The target was an Mth938-like domain-containing protein from Hyphomicrobiales, and the binder was a nanobody (VHH).

Target sequence: MSHRGSILATPSGVRKWPVTSFAEVTEDSLRPVIDEAGTIDFLLVGTGPDIAFFPPALREALKAAGITVEAMATGAAARTYNVLVAEERRVAAALIAVD

Starting nanobody: QVQLVESGGGLVQAGGSLRLSCAASGSSFSAYLMGWYRQAPGKQREVVATSFLSGNIYYADSVKGRFTISRDNDKNTVDLQMNNLKPEDTADYYCRAIFITADDDLLDYWGQGTQVTVSS

In silico complex, binder last:
Amino acid sequence: MSHRGSILATPSGVRKWPVTSFAEVTEDSLRPVIDEAGTIDFLLVGTGPDIAFFPPALREALKAAGITVEAMATGAAARTYNVLVAEERRVAAALIAVD
Amino acid sequence: QVQLVESGGGLVQAGGSLRLSCAASGSSFSAYLMGWYRQAPGKQREVVATSFLSGNIYYADSVKGRFTISRDNDKNTVDLQMNNLKPEDTADYYCRAIFITADDDLLDYWGQGTQVTVSS
Repeated sequence: MSHRGSILATPSGVRKWPVTSFAEVTEDSLRPVIDEAGTIDFLLVGTGPDIAFFPPALREALKAAGITVEAMATGAAARTYNVLVAEERRVAAALIAVD
Repeated sequence: QVQLVESGGGLVQAGGSLRLSCAASGSSFSAYLMGWYRQAPGKQREVVATSFLSGNIYYADSVKGRFTISRDNDKNTVDLQMNNLKPEDTADYYCRAIFITADDDLLDYWGQGTQVTVSS
């Protein structure tokens, strides 16, 4: 792997996400996604090696920006993101690293 | 091997309704994502509706309020109820199902399509 950290992928590009575990995810850590609201219908969240429960308060914050959250294991999120972005869907991904 | 079979297409007058159905066979578990796409003559295929296993749903703006996607995990089916049909809805409609295995492999299946023609 050429990159071994968590990543954010938005319509403007892919970048390193300075979050090492799902417990660290906050509205502030997702600010780059929220800043591109209006170009994103849903955010695929890779929660790590196994699916984890996405906090309701954070889900509501994203919904208020018009972004629906789909939480899943990181591998599933990455693969689903790649398929949907290839067909030009309005999607972003926030992927917690797995290793 | 998973196969997707669409049904319910046909000819309908503008303002009418149709219900499309898609049955997935050959899988012992539910698709992570099922959806409906359409392709009008001379146009690119476009998404109509997406249903995630979680229950989240997406609709294209052109069909919001008129189309409803639903799925039945016990029957491995996904349906598209299309109301207030317009000539612009004329297209081949395709079912799609995405499965993600325990090894995180993505299996992406498409149906053969069903024709919907909406006359004025």

Residues are numbered sequentially along each chain, without an antibody numbering scheme. All structures and outcomes were computed predictions, assessed at the binding interface, and none was measured.

The target site comprised a helical face (Ala76, Arg79, Thr80, Val83, Leu84, Glu87), a strand surface (Phe42 and Thr68 through Met72) and loop residues including Pro49, Asp50, Ala73 and Arg89. In the starting nanobody, CDR1 and CDR2 met the strands, CDR3 met the helix, and framework residues Tyr37 and Val47 lay against the target's Glu87 and Arg89. Each variant was made from, and compared with, the best design so far, termed the incumbent.

## Variant 1: D104N

Introducing D104N gave much looser predicted binding. Asp104 in CDR3 had hydrogen-bonded to target Arg79 through its backbone, whereas the variant could not be placed reliably. Asparagine retains that backbone, so the loss of negative charge near the arginine may have mattered in this setting.

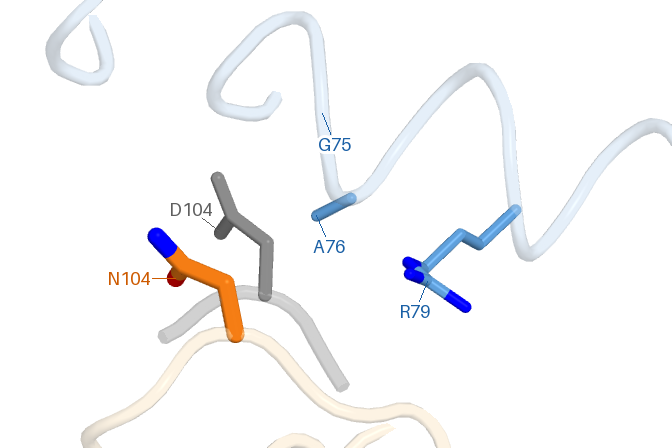
D104N overlaid on the earlier pose, with the old side chain in gray, the new one in orange and target Gly75, Ala76 and Arg79 in blue. Here and below, any dashes link polar atoms that lie close in one sampled model; the text follows the consensus of the predictions, so the two can differ.

## Variant 2: L106I

L106I appeared to diminish predicted affinity sharply. Leu106 in CDR3 had rested against target Arg79 and Val83, and no dependable binding mode emerged with isoleucine. Branching closer to the backbone may have fitted this helical surface poorly.

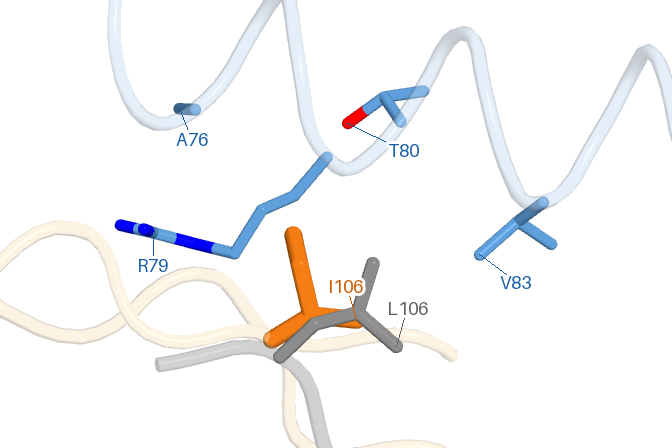
L106I beside target Ala76, Arg79, Thr80 and Val83.

## Variant 3: F52I, I98L, I100F, D104W

The hydrophobic substitutions F52I, I98L, I100F and D104W greatly weakened modelled binding. Binder Phe52 had lain against target Phe42 and Glu70, while in CDR3 Ile98 grazed Val83, Ile100 touched Ala76 and Asp104 bonded to Arg79. The new complex was uncertain, and no single substitution could be blamed.

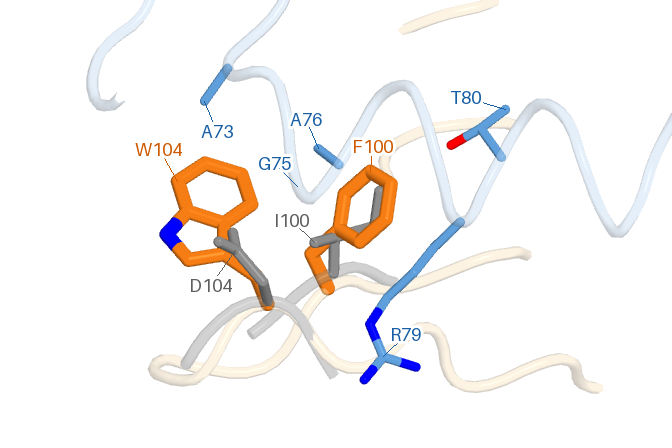
D104W and I100F overlaid on the earlier pose, near target Ala73, Ala76 and Arg79.

## Variant 4: L33M

With L33M, computed binding became far looser. Leu33 in CDR1 had only brushed target Leu84, yet methionine left the nanobody without a credible placement. So slight a contact did not explain so large an effect.

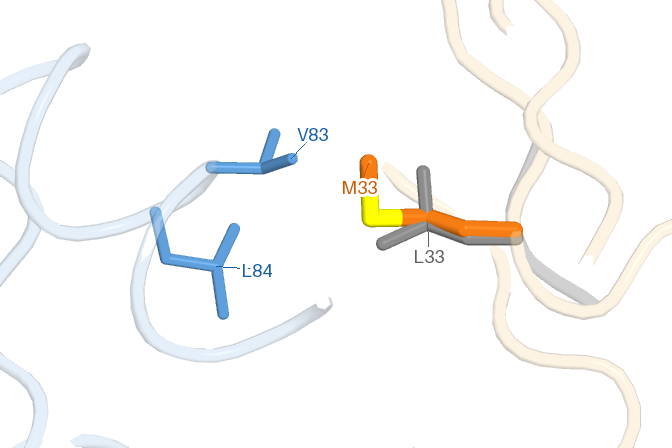
L33M beside target Val83 and Leu84.

## Variant 5: Y32F, F52L, Y58W, D104F

Together, Y32F, F52L, Y58W and D104F seemed to reduce predicted affinity severely. They altered the binder residues facing target Met72 (Tyr32), Phe42 and Glu70 (Phe52), Arg79 (Asp104) and, marginally, Asp41 and Arg89 (Tyr58). No reliable pose resulted, and the individual effects could not be separated.

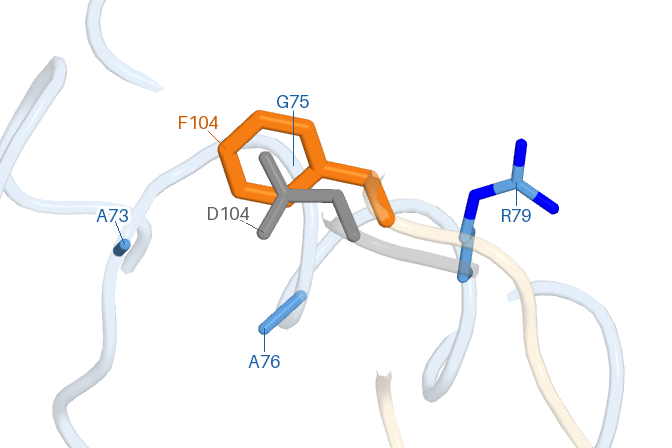
D104F overlaid on the earlier pose, near target Ala73, Gly75, Ala76 and Arg79.

## Variant 6: L106T

The CDR3 substitution L106T markedly weakened predicted binding. Threonine is shorter and more polar than leucine and probably could not cover target Arg79 and Val83 as well, although the model was too uncertain to show this.

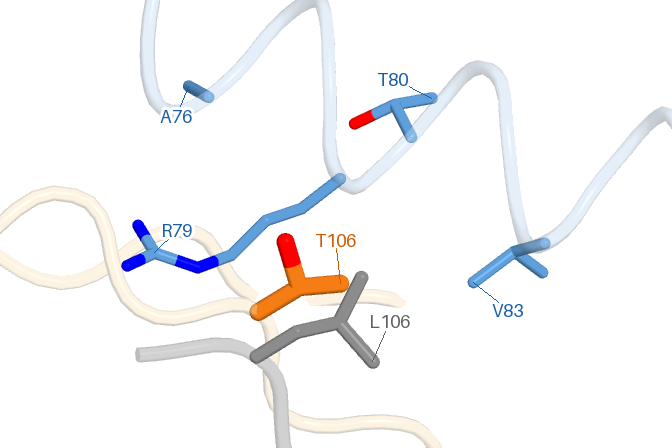
L106T beside target Ala76, Arg79, Thr80 and Val83.

## Variant 7: F52R, S54K, N56H, D105H

Introducing F52R, S54K, N56H and D105H loosened modelled binding. Binder Phe52, Ser54 and Asn56 had converged on target Glu70, and binder Asp105 had formed a salt bridge with target Arg79. Positive charge near a glutamate can be favorable, but here the pose became uncertain, perhaps because existing packing and polar bonds were disturbed.

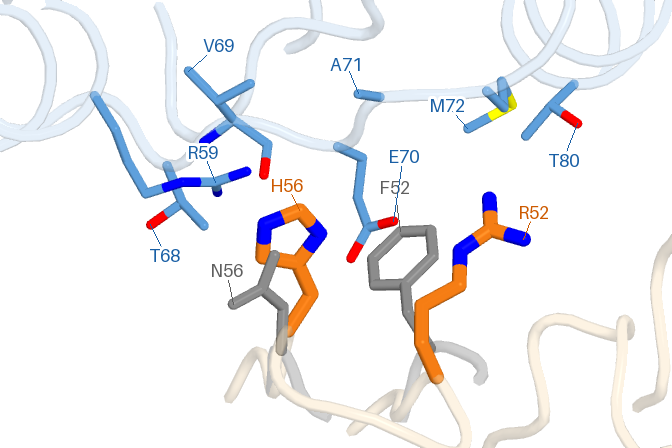
N56H and F52R overlaid on the earlier pose, near target Thr68, Val69, Glu70 and Met72.

## Variant 8: D104I

D104I appeared to lower computed affinity steeply. The complex was too poorly defined to tell whether the backbone hydrogen bond to target Arg79 survived. As with D104N, removing the charge beside that arginine was a possible cause.

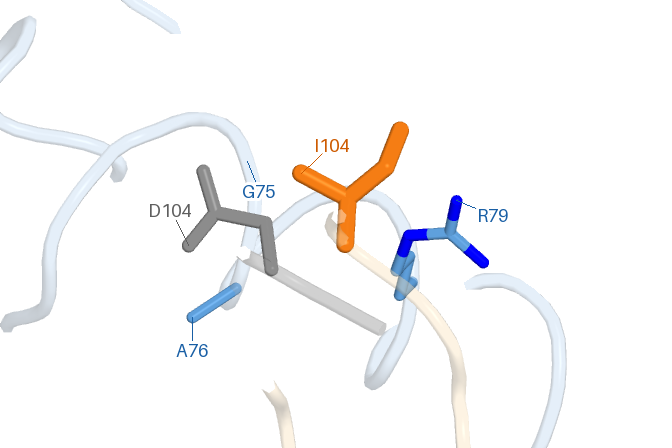
D104I overlaid on the earlier pose, near target Gly75, Ala76 and Arg79.

## Variant 9: Y32W

The CDR1 substitution Y32W greatly weakened predicted binding. Tyr32 had leaned on target Met72, and with tryptophan no trustworthy arrangement was found. The larger ring may have been hard to accommodate against the strand.

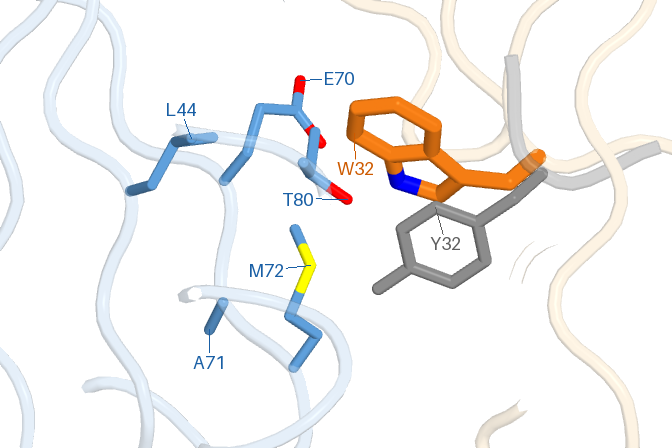
Y32W beside target Glu70, Ala71, Met72 and Thr80.

## Variant 10: Y32K

With Y32K, predicted binding became tighter, and this variant became the incumbent. Lysine only skimmed target Met72, where tyrosine had packed, and binder Asn56 stopped packing against target Glu70 while keeping its hydrogen bond. These losses did not explain the gain; longer-range attraction between the lysine and Glu70 was one possibility.

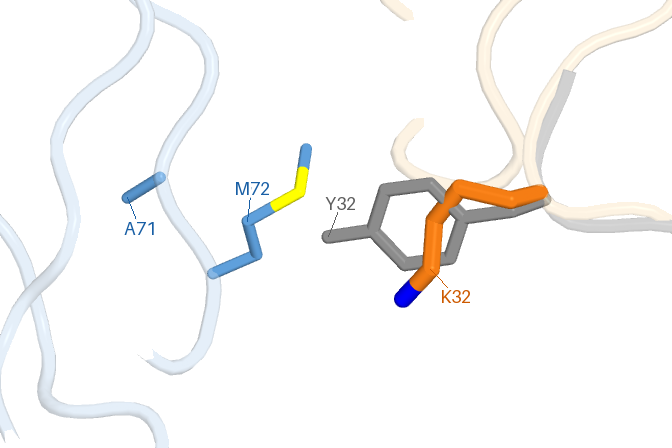
Y32K beside target Ala71 and Met72.

## Variant 11: N56F, R96Q, I100F, L106I

N56F, R96Q, I100F and L106I together seemed to diminish modelled affinity drastically. Phenylalanine could not reproduce the hydrogen bonds from binder Asn56 to target Glu70 and the Val69 backbone, nor glutamine the salt bridge from binder Arg96 to target Glu87. The other substitutions altered residues lying on the helix. Any of these could have contributed, and the pose was unresolved.

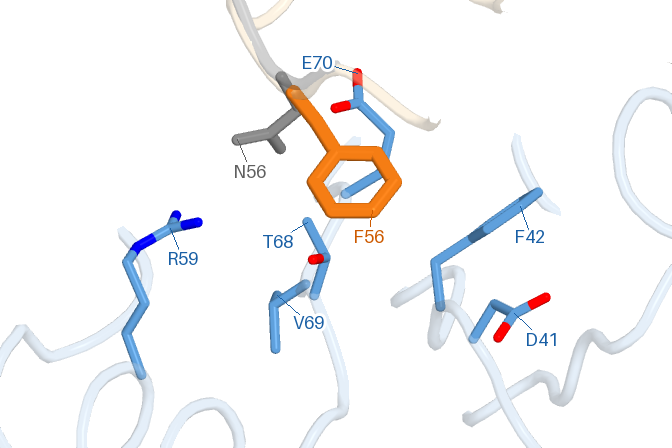
N56F overlaid on the earlier pose, near target Phe42, Thr68, Val69 and Glu70.

## Variant 12: N56Y

The CDR2 substitution N56Y weakened computed binding. Tyrosine exchanged asparagine's hydrogen bonds for packing against target Asp41 and Phe42, while still touching Thr68. Binder Lys32 gained a salt bridge to target Glu70, and binder Phe52 reached Thr80 and Leu84 on the helix. These gains apparently did not offset the losses, which included the contacts of framework Tyr37 and Val47 with target Arg89.

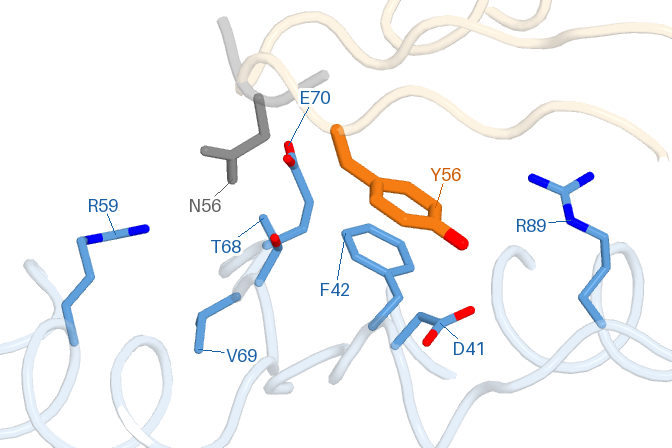
N56Y beside target Asp41, Phe42, Thr68 and Glu70.

## Variant 13: N56Y, A102R, D104N, L106W

Introducing N56Y, A102R, D104N and L106W gave tighter predicted binding, and all four joined Y32K in the incumbent. The pose shifted. Binder Trp106 kept leucine's contacts with target Arg79 and Val83, extended to Ala76 and hydrogen-bonded to Thr80, as suits a broad ring bearing a donor. Binder Asn104 left Arg79 for the target's loops, hydrogen-bonding to Asp50 and the Pro49 backbone and touching Ala73. Binder Tyr56 lay on target Phe42 and Thr68, whereas Arg102 found no consistent partner.

Elsewhere, binder Lys32 gained a salt bridge to target Glu70 and a hydrogen bond to the Ala71 backbone, while the framework again lost contacts with target Arg89. N56Y and D104N had each been unfavorable alone, so their effects probably depended on context, and no one substitution could be credited.

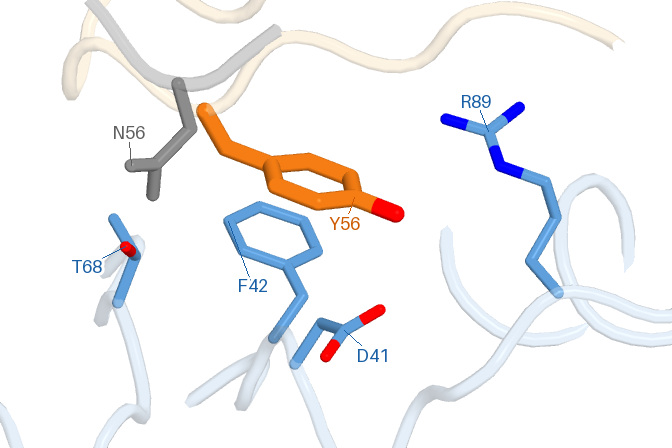
N56Y with the old binder overlaid on the new pose, near target Asp41, Phe42, Thr68 and Arg89.

## Variant 14: I100V

I100V appeared to enhance predicted affinity and was carried forward. Ile100 in CDR3 had touched target Met72 and Ala76, and valine retained only Ala76. The smaller side chain may have fitted the shifted pose more easily, but the contacts alone did not account for the improvement.

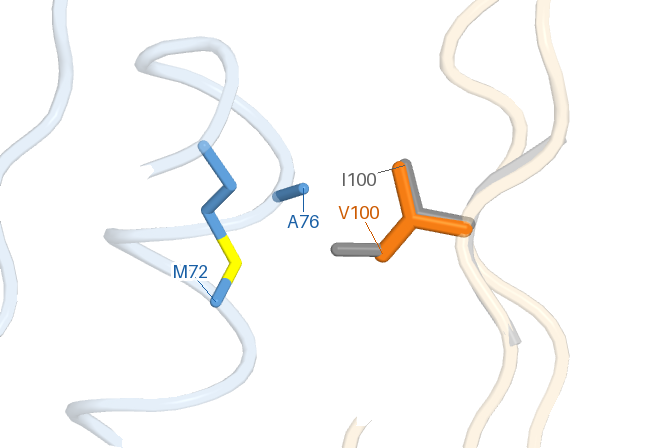
I100V beside target Met72 and Ala76.

## Variant 15: F52L

The CDR2 substitution F52L weakened modelled binding. Phe52 had spanned the target's strands and helix, touching Phe42, Glu70, Thr80 and Leu84, whereas leucine reached only Phe42. Binder Ser54 also lost its packing against Glu70. The breadth of the aromatic ring was probably needed to bridge the two surfaces.

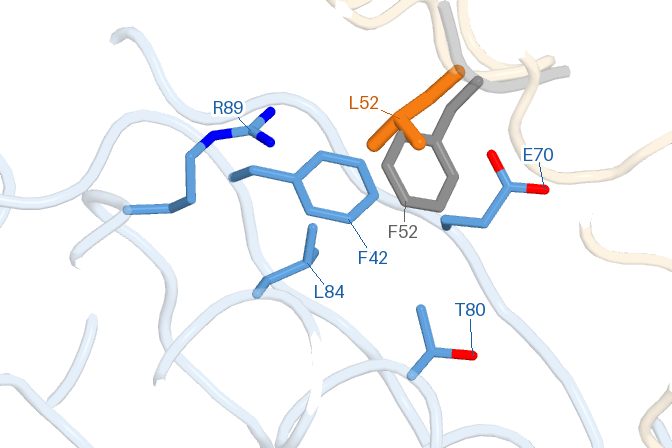
F52L beside target Phe42, Glu70, Thr80 and Leu84.

## Variant 16: K32L, L53R, I57P, W106L

With K32L, L53R, I57P and W106L, computed binding became much looser. Binder Leu32 lay against target Met72 and Thr80 but gave up the Glu70 salt bridge, and binder Ser54 lost its backbone hydrogen bond to that glutamate. Binder Leu106 kept only Arg79 among tryptophan's partners, while Arg53 and Pro57 made no persistent target contact. Poorer engagement of both Glu70 and the helix was a plausible cause, though neither was isolated.

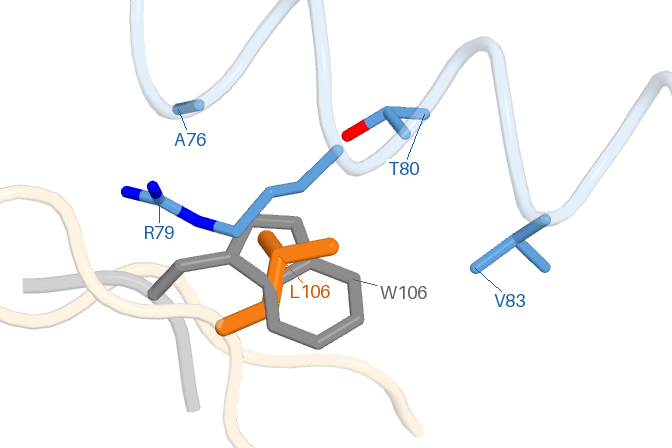
W106L beside target Ala76, Arg79, Thr80 and Val83.

## Variant 17: T50I, S54D, R96K, V100P

T50I, S54D, R96K and V100P together seemed to reduce predicted affinity sharply. Isoleucine lacked the hydroxyl of binder Thr50, which had hydrogen-bonded to target Arg89, and Asp54 would have brought a like charge beside target Glu70. Lysine and proline altered the partners of target Glu87 and Ala76. Without a reliable complex, these remained candidate explanations.

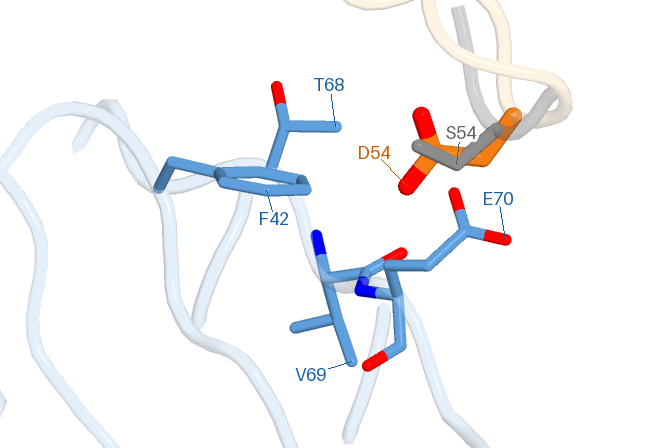
S54D overlaid on the earlier pose, near target Phe42, Thr68, Val69 and Glu70.

## Variant 18: W106D

The CDR3 substitution W106D greatly weakened predicted binding. Although aspartate could in principle pair with target Arg79, no convincing pose emerged. A short, charged side chain probably could not replace tryptophan's coverage of the helix and its hydrogen bond to target Thr80.

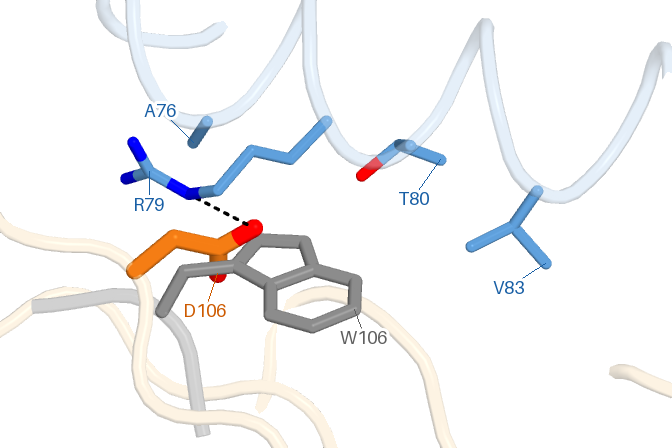
W106D beside target Ala76, Arg79, Thr80 and Val83.

## Final design and target preferences

Variant 14 was the best design overall. It carried Y32K, N56Y, I100V, A102R, D104N and L106W, had a confidently modelled interface, and was predicted to bind far better than the starting nanobody.

Final sequence: QVQLVESGGGLVQAGGSLRLSCAASGSSFSAKLMGWYRQAPGKQREVVATSFLSGYIYYADSVKGRFTISRDNDKNTVDLQMNNLKPEDTADYYCRAIFVTRDNDWLDYWGQGTQVTVSS

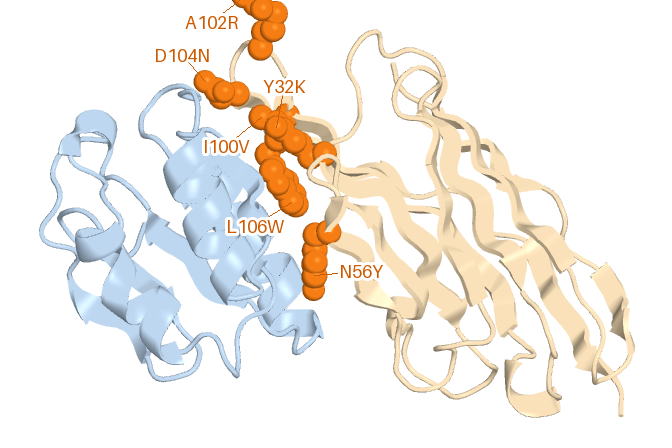
The whole final complex, with the target in pale blue, the binder in pale orange and side chains differing from the start as orange spheres.

On the strands, the predictions favored polar partners for target Glu70: a positive charge at binder position 32 and a small, neutral hydrogen-bonding residue at 54. Beside these they favored an aromatic ring at 52, bridging target Phe42 and the helix. On the helix, they favored compact valine at binder position 100 and, as part of a combination, broad, hydrogen-bonding tryptophan at 106. Binder Tyr56 against the strands and Asn104 against the loops were favored only within that same combination. The best model also retained binder Arg96, Tyr37 and Val47 around target Glu87, and binder Thr50 and Tyr58 at target Arg89, although these residues, like Ser54, were never varied alone.

The predictions disfavored tryptophan at binder position 32, methionine at 33, leucine at 52, and isoleucine, threonine or aspartate at 106. They also argued against removing the charge of Asp104 on its own while that residue still faced target Arg79.